# Side-chain preferences of a nanobody against a cupin domain

The surface covered by this nanobody is a patch of β-strands and adjoining loops on a cupin type-2 domain-containing protein from Eumetazoa. All structures described here are generated by computation, and the effects on binding are predicted from them rather than measured.

Target sequence: MSKEINLQKWDKLNDGVLNDENMAKKLLLMGYHCTKYVFSPGTDFPDHTHNMSKMDAITSGKFLISMYGQQVIMEPGDIVEVPKNTVHNAHVVGSDNVTLFDSYQ

Starting nanobody: EVQLLESGGGEVQPGGSLRLSCAASGFTFSSFVMSWYRQAPGKQREWVSTIIRGGSTFYAESVKGRFTISRDNAKNTLYLQMSSLRAEDTAVYYCARGGSIYSPSLVWGQGTLVTVKP

Predicted structure:
Amino acid sequence: MSKEINLQKWDKLNDGVLNDENMAKKLLLMGYHCTKYVFSPGTDFPDHTHNMSKMDAITSGKFLISMYGQQVIMEPGDIVEVPKNTVHNAHVVGSDNVTLFDSYQ
Amino acid sequence: EVQLLESGGGEVQPGGSLRLSCAASGFTFSSFVMSWYRQAPGKQREWVSTIIRGGSTFYAESVKGRFTISRDNAKNTLYLQMSSLRAEDTAVYYCARGGSIYSPSLVWGQGTLVTVKP
């Protein structure tokens, strides 16, 4: 019943310097292939699901994800697991573009 | 046609309060994430606050504890209650509607000027 958003923070000791190259490398080592997108402030993704589990990861901006009736603001370096068939929405907040790594196995 | 009309701006003394309103029309207000942004002279437009469809609120660090965003879905109106105002809060304040999947950019109002006197 008490599902929680699974948010992983960047760990410089194990992950190195936070940048686009090292984020993509980390996701690949986790078994995920990613596509990079850049979204401007105010970009909105209404409620939706995916047929496959995915990892959302960002290297810039602030990305608000809502899932399980909970909200987190992702910061640079954050990775959130979105399980398959799970309703979620997202929104770019803050003043900076979000650089998003949209990744699937 | 989407319209966002801000009001409530004006001059205020440091430490004072103002309440901004944004009258929305031309879309289903309750279905959208709504935000306030501001732009001081010579500076880039900066995020102030966001209220999501479910009513949860989020704030830039510079205004947290001093500003309160709220919405009245029955009146199609977004609010920003500002208190403990400082000179650095002087800016044009913009109401903004969240984008869509086909038009990802914010939709902006015309803005209302807030001046905090030195």

Numbering is sequential along each chain and follows no antibody scheme. The binder's CDR3 lies along target P41, G42 and T43, its CDR1 meets target H91, and its CDR2 reaches target D44, L64, Q71, I73 and V93. Framework residues Y37 and W47 meet the target loop from V93 to S95. Each trial is compared with the baseline, the best design up to that point.

## 1. R53T and S105E

Binder R53 in CDR2 forms a salt bridge with target D44, while S105 in CDR3 grazes target S40. The binder is altered by R53T and S105E, and its predicted grip is greatly loosened. No reliable docking arrangement emerges. Losing the salt bridge is a plausible cause, although the mutations are not separated.

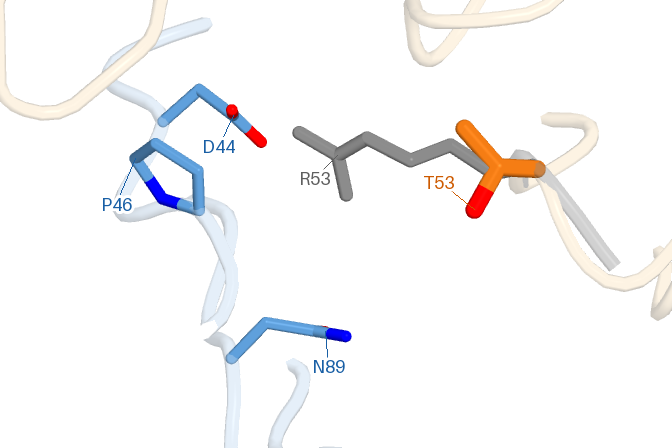
R53T, overlaid on the earlier pose, with the old side chain gray, the new one orange and target D44, P46 and N89 blue. These views use one predicted model apiece and draw its polar contacts as dashes; the text goes by what most predictions agree on, which may be fewer bonds.

## 2. F58Y and L106Q

Binder F58 in CDR2 rests on target L64, Q71 and I73, and L106 in CDR3 on target P41 and G42. Once F58Y and L106Q are in the sequence, affinity is expected to be much lower. The binder's placement becomes uncertain, perhaps because both mutations bring polar groups into largely nonpolar contacts.

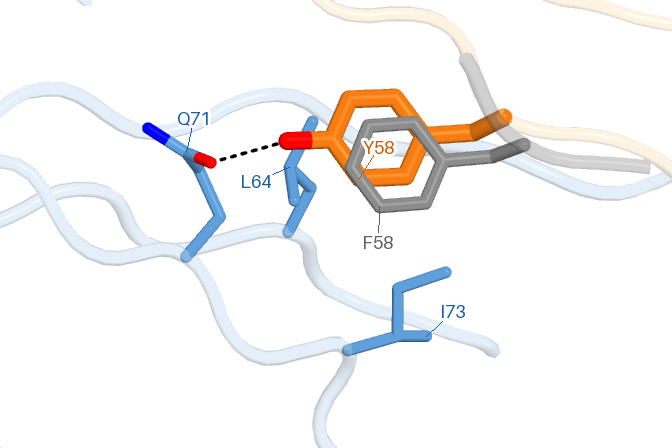
F58Y beside target L64, Q71 and I73.

## 3. R53N and F58N

R53N and F58N replace the binder's charged partner for target D44 and its ring against target L64, Q71 and I73. The prediction is a far worse binder, with no dependable pose. Asparagine supplies neither a charge nor a broad hydrophobic face, and either loss could matter.

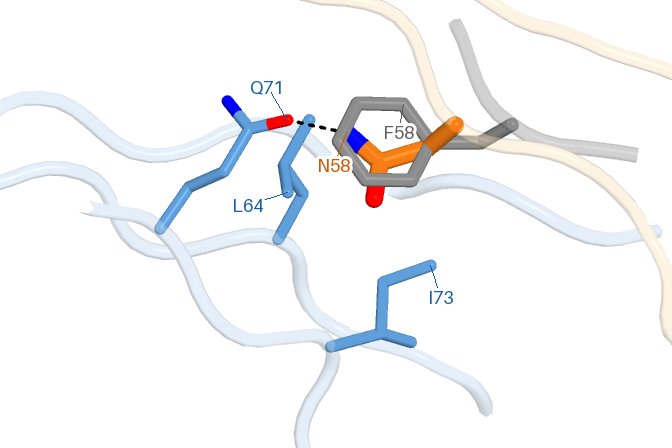
F58N with target L64, Q71 and I73.

## 4. L106A

L106A trims the binder leucine lying against target P41 and G42 to a methyl side chain. It is computed to be strongly favorable for binding and enters the baseline. A106 still touches target G42, while binder Y37 gains contact with target P41 and binder I101 with target P46. The smaller residue probably lets neighboring parts of the nanobody settle closer.

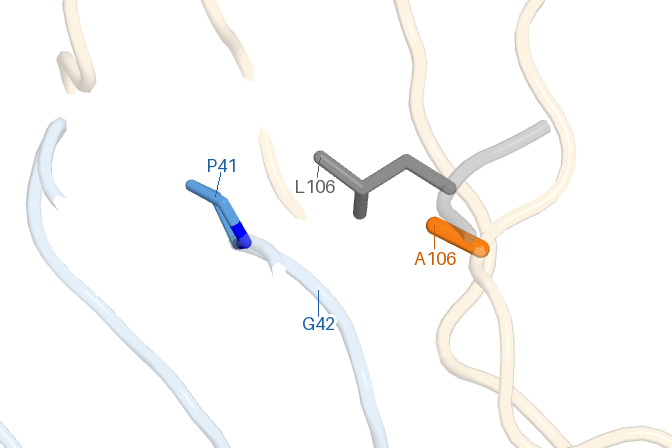
L106A next to target P41 and G42.

## 5. F58V and G99T

Binder F58 covers target L64, Q71 and I73, and G99 in CDR3 shares a backbone hydrogen bond with target G42. With F58V and G99T, the modelled association deteriorates sharply, leaving no trustworthy interface. Valine may be too short to replace the ring, and branched threonine may distort the backbone pairing.

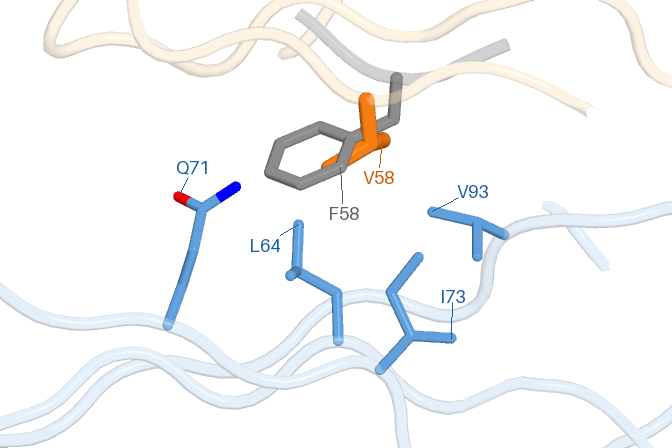
F58V with target L64, Q71, I73 and V93.

## 6. R53K and G99E

R53K and G99E alter the binder residues that pair with target D44 and the backbone of target G42. Versus the baseline, this variant is predicted to bind far worse, and its orientation is unresolved. Lysine keeps the positive charge, which casts suspicion on G99E, but its shorter reach could also contribute.

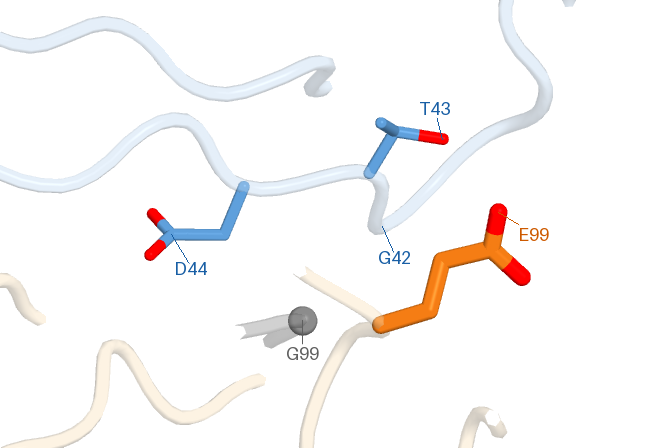
G99E near target G42, T43 and D44.

## 7. V33Q

Binder V33 in CDR1 sits against target H91. V33Q alone greatly loosens the predicted grip, and the nanobody cannot be placed reliably. This site probably suits a compact nonpolar side chain better than a long polar one.

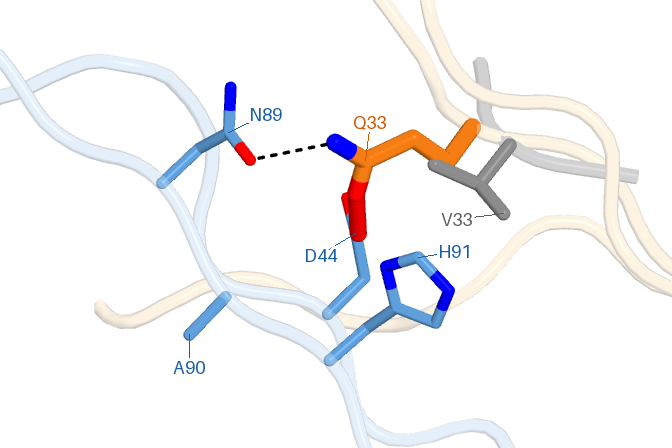
V33Q among target D44, N89, A90 and H91.

## 8. S100D and I101L

In the binder's CDR3, S100 only brushes target D44, and I101 leans on target P46. Once S100D and I101L are present, predicted affinity is higher, and both are carried forward. D100 remains marginal to target D44, and L101 still meets target P46. Leucine may fit the proline ring better, but the unchanged contacts do not explain the gain.

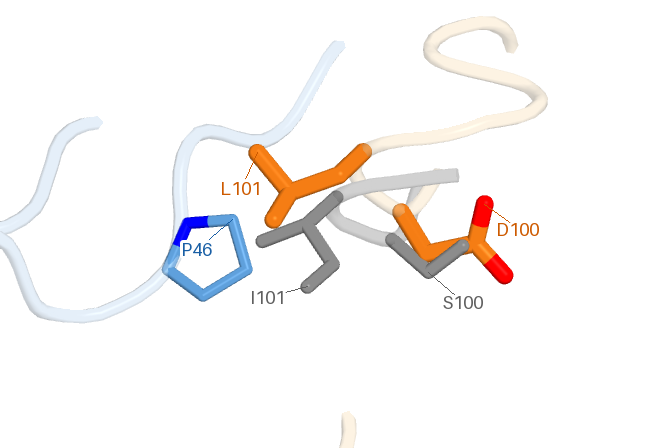
I101L and S100D, shown with target P46.

## 9. V33T and P104N

V33T changes the binder's contact with target H91, and P104N replaces a CDR3 proline whose backbone, initially paired with target T43, now bonds to that of target D44. The result is expected to be a much poorer binder. T33 keeps its contact, and N104 keeps the backbone pairing while adding a hydrogen bond to the target D44 backbone and contact with target F45. However, binder G99 loses its bond to target G42. A less rigid loop or a poorly accommodated threonine hydroxyl could outweigh the additions.

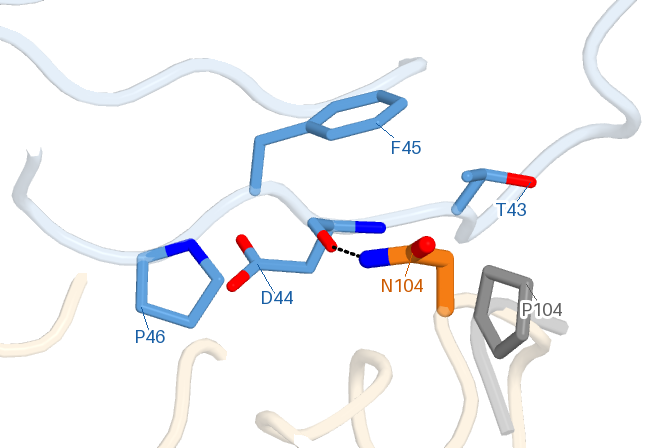
P104N alongside target T43, D44, F45 and P46.

## 10. F32Y and S105E

Binder F32 in CDR1 has no persistent target contact, and S105 skims target S40 and T43. F32Y with S105E is predicted to favor binding, and both join the baseline. Y32 and E105 remain just as peripheral, so the contacts offer no explanation. Tolerance of E105 here suggests that R53T was the liability in trial 1, although the backgrounds differ.

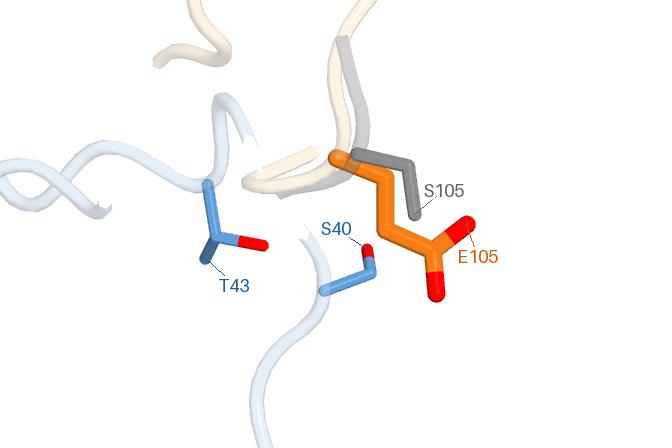
S105E near target S40 and T43.

## 11. V33Y and P104V

Binder V33 touches target H91, and P104 pairs with the backbone of target D44. With V33Y and P104V, the computed association deteriorates severely, and no convincing complex forms. Tyrosine may be too bulky at position 33, while valine lacks the ring by which proline restrains the loop.

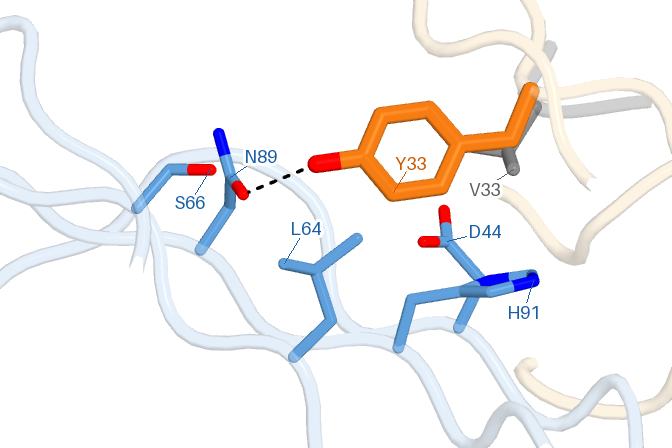
V33Y with target D44, L64, S66, N89 and H91.

## 12. G99K and A106L

G99K and A106L enlarge binder residues that meet target G42, through a backbone bond and side-chain contact respectively. Against the baseline, the variant is predicted to bind far worse. K99 retains that bond, adds hydrogen bonds to target S40 and D44, and touches target T43, but L106 scarcely reaches target P41 and G42.

Elsewhere, binder S56 bonds to target Q71, while binder Y37 loses target P41 and binder P104 loses target D44. Binder D100 also comes close to the like-charged target D44. The added bulk seems to shift the interface at a cost that the new bonds cannot repay.

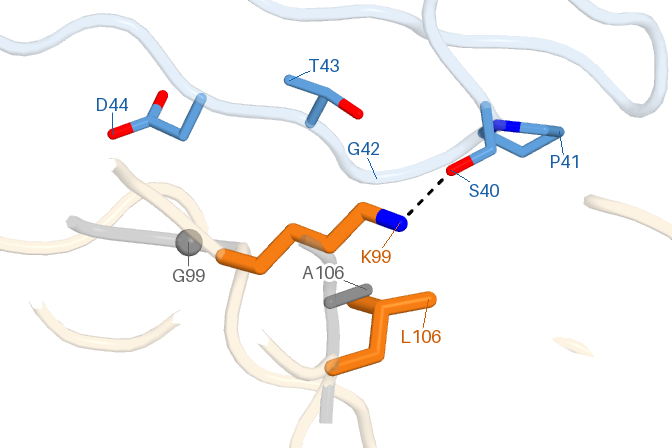
G99K and A106L along target S40 to D44.

## 13. S35N and A106Y

Binder S35 in CDR1 lightly touches target H91, and A106 abuts target G42. The binder is altered by S35N and A106Y, and its modelled grip is greatly weakened. Its position is left undefined. Crowding by tyrosine would fit the preference for alanine over leucine, though N35 may share responsibility.

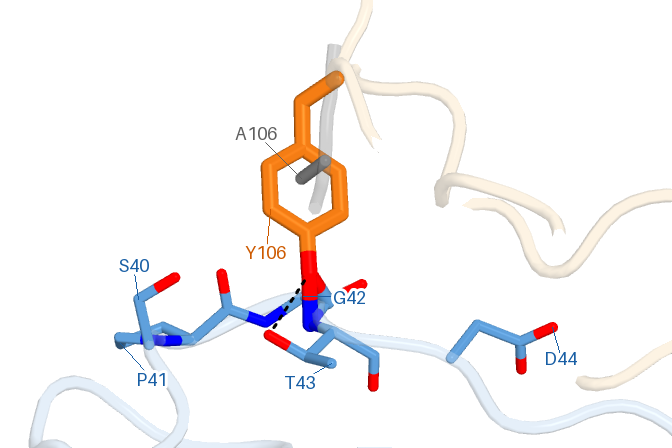
A106Y beside target S40 to D44.

## 14. R53S

R53S removes the binder arginine paired with target D44. Once it is in the sequence, affinity is expected to be lower. S53 makes no lasting target contact, so this single mutation supports a contribution from the salt bridge.

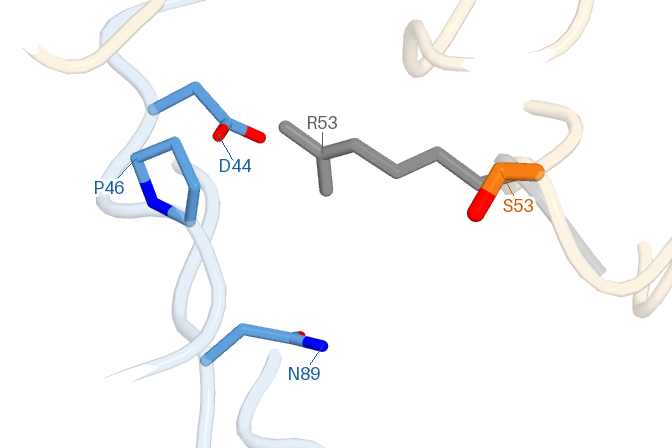
R53S with target D44, P46 and N89.

## 15. S35H

S35H places an imidazole ring where the binder's serine only grazes target H91. It is computed to be strongly unfavorable for binding. H35 contacts target G42, binder V33 gains target D44, and binder Y37 bonds to the target G42 backbone. These gains do not explain the decline, which may reflect strain or the cost of burying a polar ring.

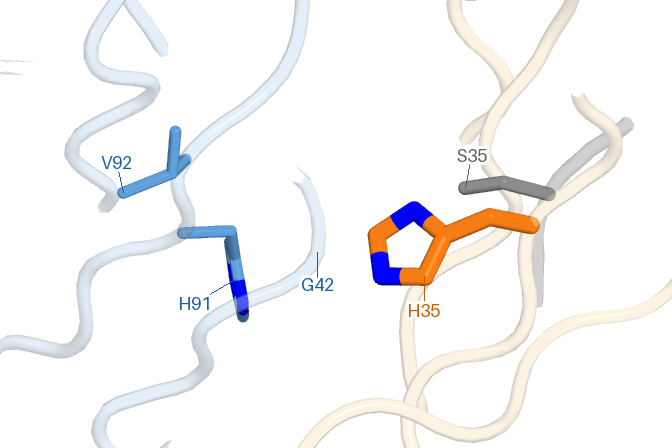
S35H among target G42, H91 and V92.

## 16. R53E and E105D

Binder R53 pairs with target D44, while E105 lies at the fringe of target S40 and T43. With R53E and E105D, the predicted association deteriorates greatly. E53 has no stable contact, and D105 stays peripheral. Repulsion from target D44 could explain a larger loss than with R53S, although E105D is not tested alone.

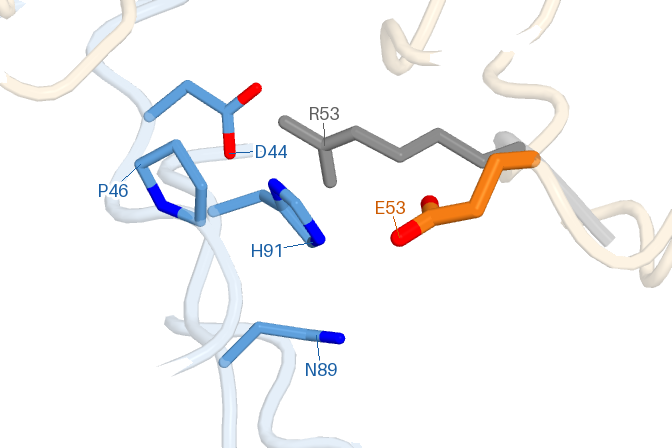
R53E with target D44, P46, N89 and H91.

## 17. G99D

G99D adds an acidic side chain to the binder glycine bonded to the target G42 backbone. Relative to the baseline, it is predicted to bind far worse, with no credible pose. Every variant carrying threonine, glutamate, lysine or aspartate here fares poorly, which points to space or backbone geometry more than charge, though only aspartate is tested alone.

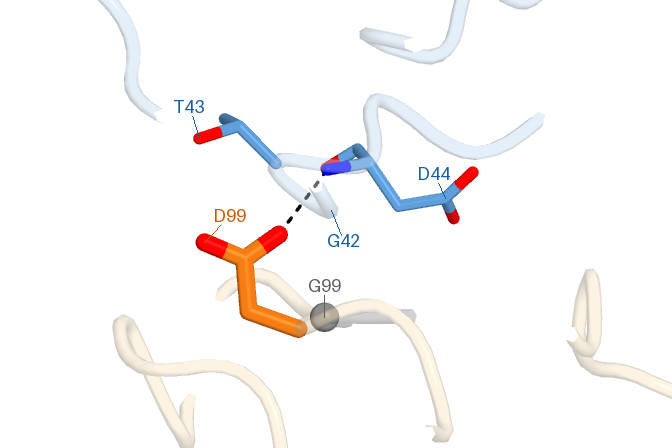
G99D next to target G42, T43 and D44.

## 18. S35R and F58K

S35R and F58K put positive charges at the binder's slight contact with target H91 and its aromatic contact with target L64, Q71 and I73. The computed result is a far worse binder whose placement is uncertain. Arginine probably crowds position 35, and lysine may be a poor match for the largely hydrophobic patch.

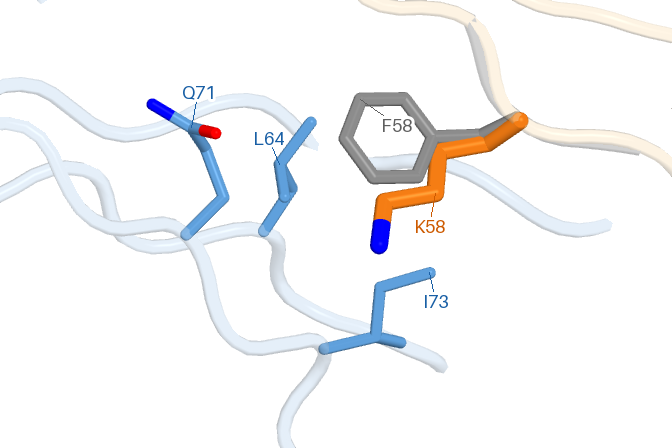
F58K, overlaid on the earlier pose, with target L64, Q71 and I73.

## What the target favors

The best design is that of trial 10, which carries F32Y, S100D, I101L, S105E and L106A. It is predicted to bind far better than the start, and its interface is modelled with confidence.

Final nanobody: EVQLLESGGGEVQPGGSLRLSCAASGFTFSSYVMSWYRQAPGKQREWVSTIIRGGSTFYAESVKGRFTISRDNAKNTLYLQMSSLRAEDTAVYYCARGGDLYSPEAVWGQGTLVTVKP

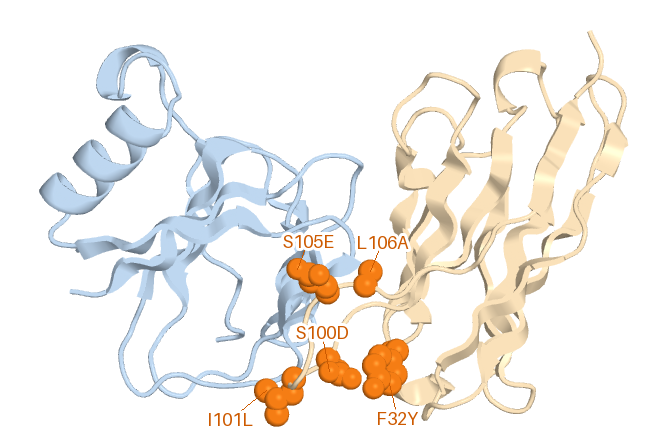
The final complex, with the target pale blue, the binder pale orange and side chains that differ from the start as orange spheres.

The predictions favor a CDR3 that lies close along target G42 to D44, with glycine at binder position 99 and a small residue, alanine, at 106. They also favor arginine at 53 opposite target D44, compact valine at 33 against target H91, and small serine at 35. Phenylalanine at 58, over target L64, Q71 and I73, and proline at 104 appear preferred, although both are only changed alongside other residues. Binder Y37, W47, T50 and I52 complete the interface but are never varied.

Binder positions 32, 100, 101 and 105 offer some room for change. The predictions argue against an acid at 53, added bulk at 33, 35, 99 or 106, and new contacts that come at the expense of the existing backbone pairing.